The surface this nanobody covers is a stretch of beta strands and neighbouring loops, where exposed aromatic rings lie among polar and charged side chains. It belongs to immunity protein 8 of a polymorphic toxin system from Roseibium.

Target sequence: MTGKLYVVRWEFSYAGNGFQPIFDIREIPPADDLTMLARLTINDTGKFYGDDFGITILCGRDRYNVRQSGKQKASWKFIKCERFDPDEVEAQILALVDRCASDRFEQWMDCLRKHFNWEYEGMKPAPY

Starting nanobody: QVQLVESGGGLVQAGDSLTLSCAASGRDLDDYQMGWFRQHPGKEREFVASIAWYIGLTYYADSVKGRFTISRDDVKNMVYLQMNSLKPEDTAVYYCAALRSFFRPFRPENIDYWGQGTQVTVSS

Here is the predicted structure of the unmutated complex.
């Protein structure tokens, strides 16, 4: 039986308002060009706990602001949009999460880390 | 560990331009967001502009977008804030800041390292 993943918390922020948190993507002001951070809490239980995963939304001309130096260090994850459509962005995020569904923790964790920036990526783990 | 030293502050007139510099010493900055906050008298520090070092993405507060430009020099480990069309409302202490994170917003409570600040005063 295939497990299910739940996004139990959504947080959005963008530079224009000083990165103040927004919890409903439909509250993001319309703009021709948009760079937005999305932070998701994801788990396999639906309860309000778990690790955070990030992805950056680039719409309009902001799609072309990303440069790569050729280094293989930290890799930011992106969704690129011609126009900002909050319903389409939310659907794309949910589709990425749903593709990672598995009844094995290590499988869905490894999959999420391929599509999102995990909150502990590249950091030394603290004792748990 | 990163040390930050700001320079370039001063007294200017409305409409003038000014460039702030921040020398970042120490480690490889590829995993960092770097940028500027400012603090008006009696107020909390507010976000001005930032850059994700490795990928070069830049971010601006609405109040400065179109007037201010953030940039970096990878060789010298410098961050610059070019401030054009300055207004009296831009008068503040400007702080260089660094945050090691891929997804945390560039807000004061998340900042790992602060500079000591440099005063910018814009007279009318």
């Amino acid at each position: 039986m295939t497990g299910k993943l739940y996004v139990v918390r959504w947080e959005f922020s963008y530079a224009g308002n000083g990165f103040q948190p927004i919890f409903d993507i439909r509250e993001i002001p319309p703009a021709d060009d948009l760079t937005m951070l999305a932070r998701l809490t994801i788990n396999d239980t639906g309860k309000f706990y778990g690790d955070d995963f990030g992805i950056t939304i680039l719409c309009g001309r902001d799609r072309y602001n990303v440069r790569q130096s050729g280094k293989q260090k930290a890799s930011w994850k992106f969704i690129k949009c011609e126009r900002f459509d909050p319903d389409e962005v939310e659907a794309q995020i949910l589709a990425l999460v749903d593709r990672c569904a598995s009844d094995r923790f290590e499988q869905w964790m490894d999959c999420l880390r391929k599509h999102f920036n995990w909150e502990y990526e590249g950091m030394k783990p603290a004792p748990y | 560990q990163v040390q930050l030293v700001e320079s370039g502050g001063g007294l200017v007139q409305a409409g003038d331009s000014l460039t702030l510099s921040c020398a970042a010493s120490g480690r490889d900055l590829d995993d960092y967001q770097m940028g500027w906050f400012r603090q008006h008298p009696g107020k909390e520090r507010e976000f001005v502009a930032s850059i994700a070092w490795y990928i070069g993405l830049t971010y601006y507060a609405d109040s400065v977008k179109g007037r201010f430009t953030i940039s970096r020099d990878d060789v010298k480990n410098m961050v610059y804030l070019q401030m054009n069309s300055l207004k009296p409302e831009d008068t503040a202490v400007y702080y260089c800041a660094a945050l090691r994170s891929f997804f945390r917003p560039f807000r004061p409570e998340n900042i790992d390292y602060w500079g000591q600040g440099t005063q910018v005063t814009v007279s009318s």

All structures and binding effects here are computed rather than measured, and may be mistaken. Residues are numbered sequentially along each chain, not by an antibody scheme. Each variant makes one change to the incumbent, the best design so far, and is compared with it.

What does changing Tyr54 to Phe, in CDR2, do to binding strength?

Result: Predicted strength is about the same, so the incumbent stays. Tyrosine lies against the target's Ser69 and Lys71, whereas phenylalanine meets Gln72 and Lys73 in the same loop. The hydroxyl appears dispensable.

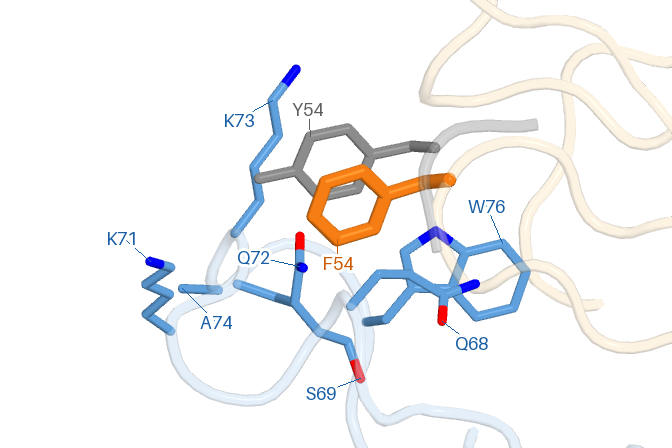
Tyr54 to Phe, with the old side chain gray, the new one orange, and target residues including Ser69, Lys71, Gln72 and Lys73 blue. In every panel, a dashed line is a polar contact in that particular model; the text counts only contacts that most of the models share.

Is binding stronger or weaker with Ile55 to Leu, also in CDR2?

Result: Weaker, in the prediction. Isoleucine touches the target's Trp76 and Phe78 and makes a backbone-to-backbone hydrogen bond with Arg67. With leucine, the binder cannot be placed reliably, so contacts offer no explanation. Isoleucine's branching near the backbone may matter.

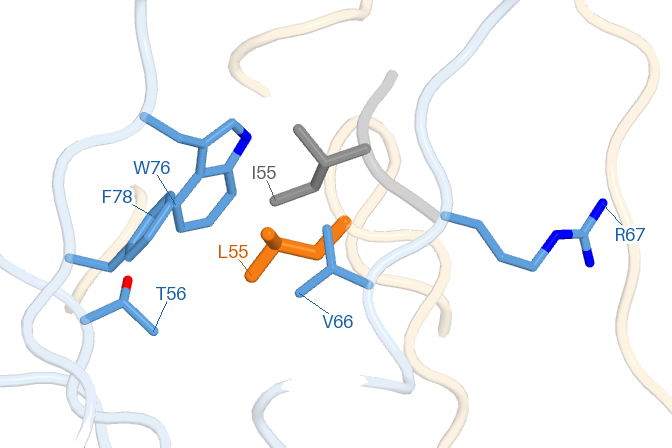
Ile55 to Leu, beside target Arg67, Trp76 and Phe78.

Does Phe103 to Arg, in CDR3, enhance binding?

Result: No, it is predicted to reduce binding. The ring rests against the target's Arg39, Asp52, Gly54 and Glu119, while the arginine variant yields no trustworthy arrangement. Despite the nearby acids, this patch may prefer a flat, neutral group to another positive charge beside Arg39.

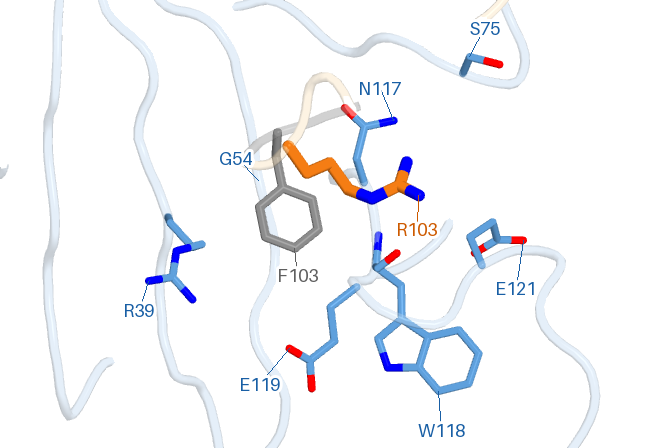
Phe103 to Arg, among target Arg39, Gly54 and Glu119.

How does Arg107 to Gly, in CDR3, affect binding strength?

Result: Computed strength decreases. Arginine lies against the target's Phe19 and hydrogen-bonds to its backbone. With glycine, the binder's position is uncertain; removing the side chain plausibly costs that grip and loosens the loop.

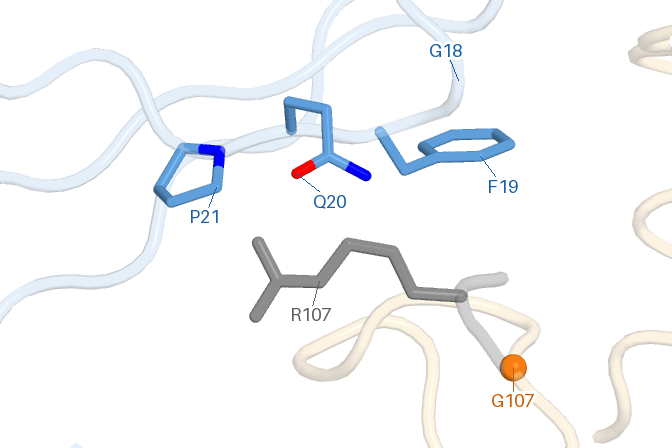
Arg107 to Gly, by the target loop from Gly18 to Pro21.

Stronger or weaker: what happens with Phe102 to Val, in CDR3?

Result: Stronger, as modelled, and this variant becomes the incumbent. Valine keeps contact with the target's Trp76 and Asn117 while giving up Ala74. A compact hydrophobic group may fit more comfortably beside the large tryptophan.

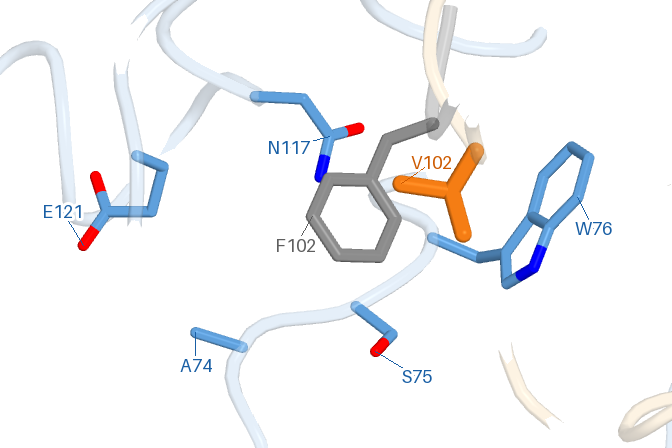
Phe102 to Val, next to target Ala74, Trp76 and Asn117.

Does Tyr59 to Ile, in CDR2, improve binding?

Result: No, expected binding falls. Isoleucine retains the target's Phe19 and Thr35 but loses Ala15. In the binder's framework, Phe47 parts from target Gly18, and Asp62 loses its contact and backbone hydrogen bond with target Gly16. The ring may help seat that whole target loop.

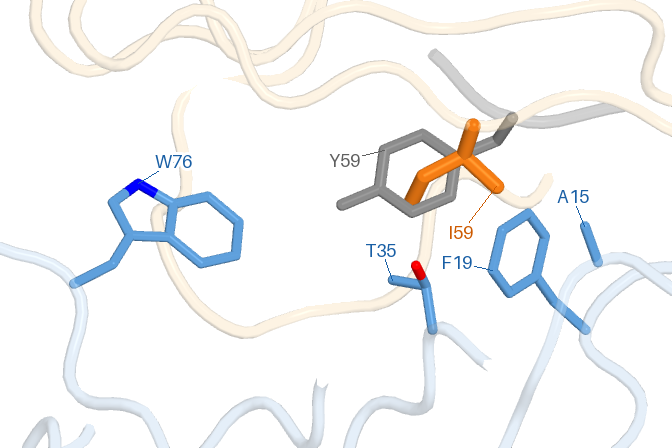
Tyr59 to Ile, with target Ala15, Phe19 and Thr35.

What is the impact of Leu57 to Phe, in CDR2?

Result: Predicted binding strength decreases. In the incumbent, leucine touches the target's Leu58 and Asn65. Phenylalanine keeps these and adds Thr35 and Val66, while binder Arg107 reaches target Pro21. The added contacts do not explain the decline, though the ring may be an awkward fit.

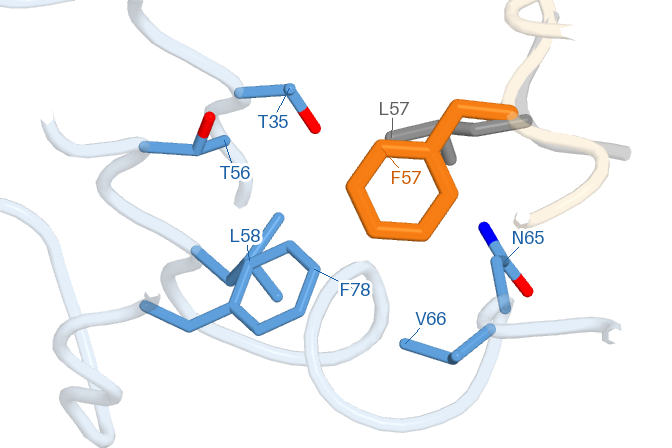
Leu57 to Phe, amid target Thr35, Leu58, Asn65 and Val66.

Which word suits binding after Tyr59 to Arg, stronger or weaker?

Result: Weaker, by computation. Arginine trades packing against the target's Ala15, Phe19 and Thr35 for a hydrogen bond to the Gly18 backbone, and the binder shifts. Its Leu57 gains target Ala15, but its Phe47 leaves Ala15 and Gly18, and its Ala52 leaves Trp76. A charge seems poorly suited to this largely nonpolar patch.

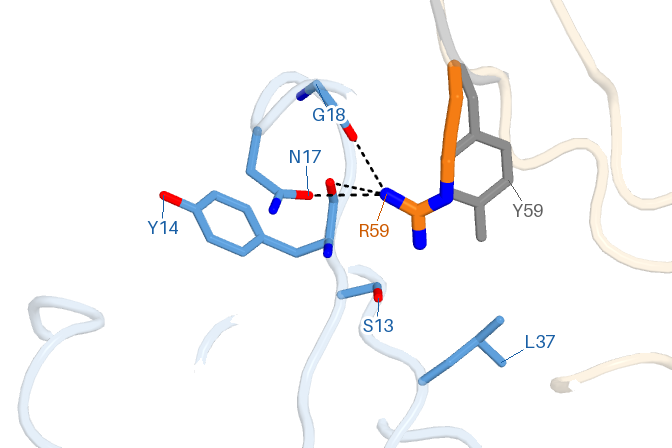
Tyr59 to Arg, with the old binder laid onto the new pose, near target Ser13, Gly18 and Leu37.

Does Tyr59 to Phe enhance binding?

Result: Yes, predicted binding improves greatly, and the new incumbent carries Phe59 along with Val102. The ring keeps the target's Ala15, Phe19 and Thr35 and also reaches Leu37 and Trp76. Shedding the hydroxyl probably lets it settle among these hydrophobic neighbours. The gain comes even though binder Tyr54 loses a hydrogen bond to the target's Lys71 backbone and binder Phe103 leaves target Asp52.

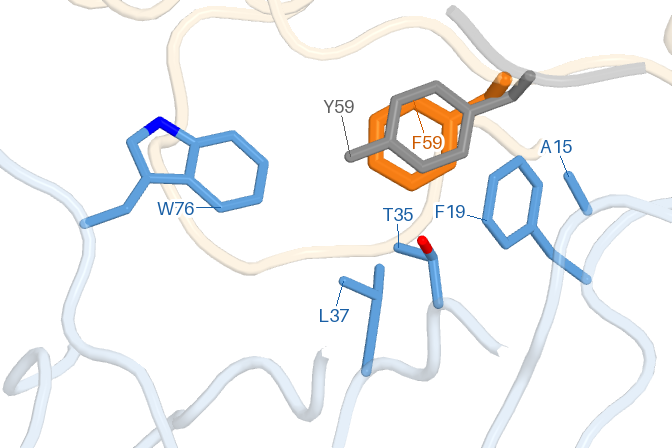
Tyr59 to Phe, with target Ala15, Phe19, Thr35, Leu37 and Trp76.

What does Arg107 to Lys do to binding strength?

Result: Modelled strength is essentially unaffected, and the incumbent keeps arginine. In that design, arginine touches the target's Phe19, bonds to its backbone and forms a salt bridge with Glu11, but sits near the like-charged Arg39. Lysine keeps only the Phe19 packing, while binder Pro105 gains target Leu37. Lost attraction and relieved repulsion may roughly cancel.

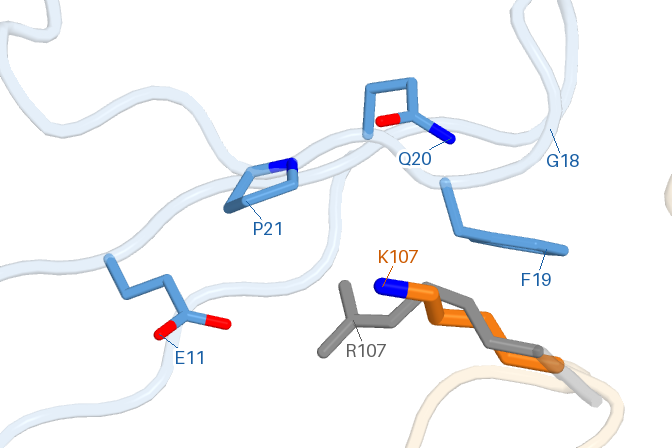
Arg107 to Lys, near target Glu11 and Phe19.

Is binding stronger or weaker with Val102 to Trp?

Result: Weaker, in the model. Valine here touches the target's Ala74, Trp76 and Asn117. Tryptophan loses Asn117, as does the binder's neighbouring Phe103, although binder Tyr54 regains its bond to target Lys71. As with phenylalanine, a large ring seems to fit less well than valine.

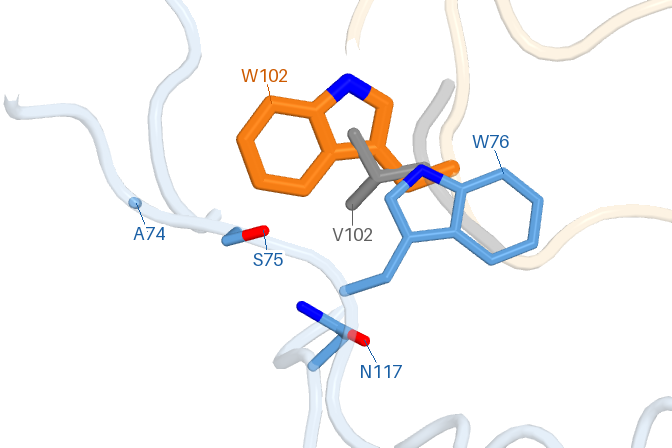
Val102 to Trp, beside target Ala74, Trp76 and Asn117.

Does Ser50 to Thr, in CDR2, strengthen binding?

Result: No, predicted binding drops sharply. Serine only grazes the target's Phe19, whereas threonine presses against it. Binder Tyr54 also bonds to target Lys71, and binder Phe103 meets target Asp52. These gains do not account for the drop; perhaps the extra methyl crowds a ring already surrounded by binder side chains.

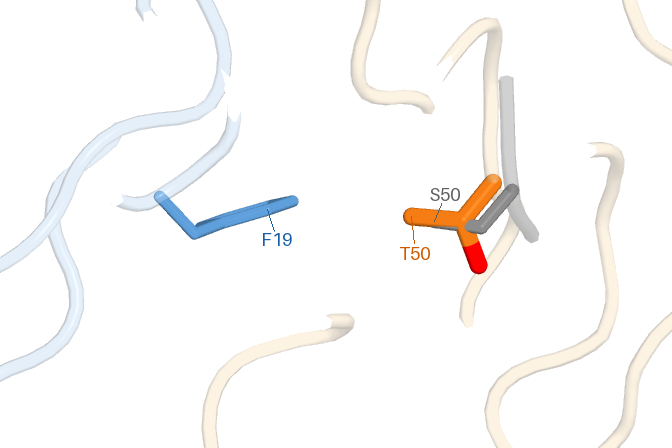
Ser50 to Thr, next to target Phe19.

How does binding strength respond to Ile55 to Phe?

Result: Computed strength decreases greatly. Phenylalanine keeps the target's Trp76 and adds Val66, but the backbone hydrogen bond with Arg67 disappears. Binder Leu57 loses target Leu58, while binder Phe103 gains target Asp52. The bulkier group may pry the backbones apart, and the leucine result likewise suggests that shape matters here.

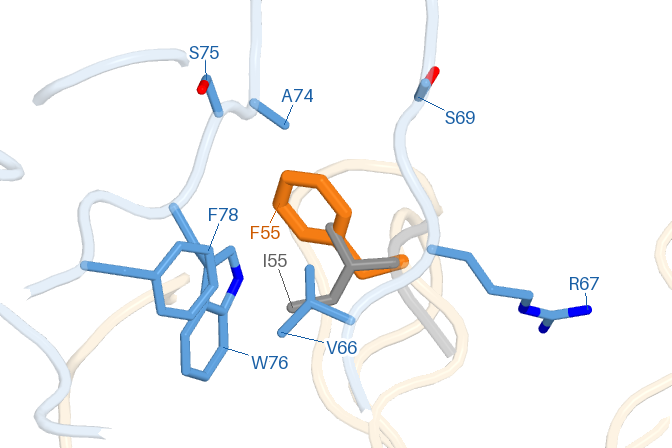
Ile55 to Phe, among target Val66, Arg67 and Trp76.

Stronger or weaker: where does Arg107 to Tyr leave binding?

Result: Much weaker, as predicted. Tyrosine touches the target's Gln20 but gives up the Glu11 salt bridge and all contact with Phe19. Since lysine is tolerated and glycine is not, this position probably needs a long, flexible, positive side chain lying along Phe19.

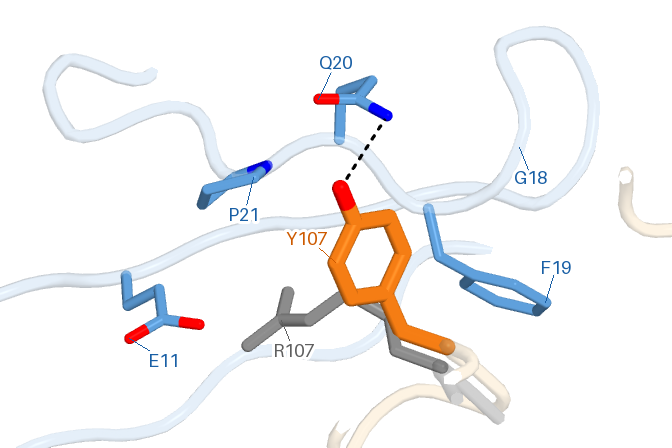
Arg107 to Tyr, with target Glu11, Phe19 and Gln20.

Does Leu57 to Met enhance binding?

Result: No, it is expected to reduce binding. Methionine exchanges the target's Leu58 and Val66 for Phe78, and binder Phe59 loses target Leu37 and Trp76. Binder Tyr54 and Phe103 regain target Lys71 and Asp52, respectively, apparently without compensating. Leucine's shape may suit this spot better than either a flexible chain or a ring.

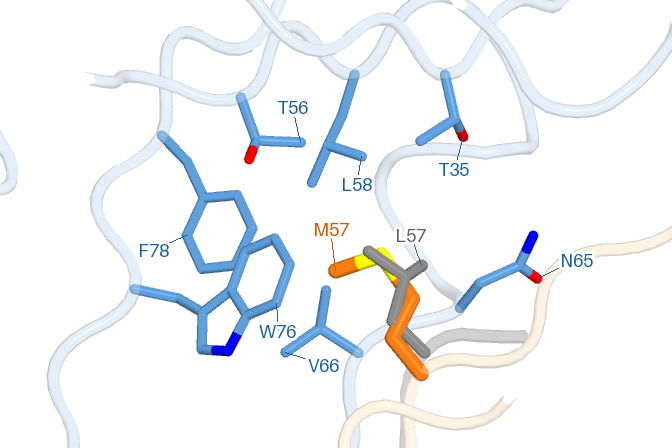
Leu57 to Met, near target Leu58, Val66 and Phe78.

The best design overall combines Phe102 to Val with Tyr59 to Phe. It is predicted to bind far better than the starting nanobody, with a confidently modelled interface.

Final nanobody: QVQLVESGGGLVQAGDSLTLSCAASGRDLDDYQMGWFRQHPGKEREFVASIAWYIGLTFYADSVKGRFTISRDDVKNMVYLQMNSLKPEDTAVYYCAALRSVFRPFRPENIDYWGQGTQVTVSS

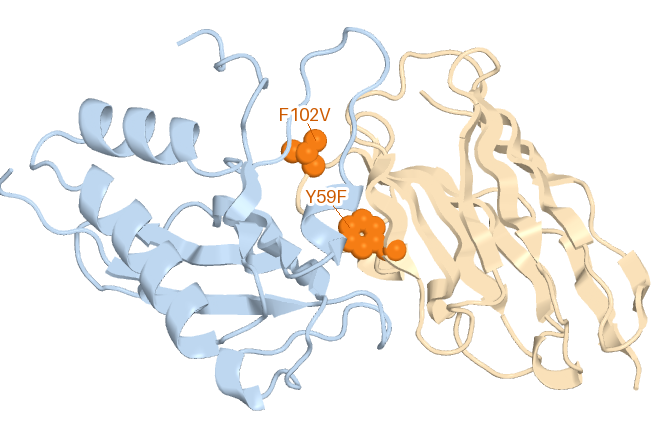
The final complex, with the target pale blue, the binder pale orange, and the changed side chains, Phe59 and Val102, as orange spheres.

So what does this target want from a binder? The predictions favor closely fitted hydrophobic packing around its Phe19 and Trp76. On the binder, that means phenylalanine at 59, spanning both rings, and a compact valine at 102. They also favor keeping isoleucine at 55 with its backbone bond to target Arg67, leucine at 57, phenylalanine over arginine at 103, a small serine at 50, and arginine or lysine at 107. Position 54 accepts either tyrosine or phenylalanine.

The same predictions argue against extra bulk at 50, rings at 55, 57, 102 or 107, and losing the ring at 59 or the long positive side chain at 107. Even mild swaps at 55 and 57 fare worse, and touching more of the target is no guarantee of better predicted binding.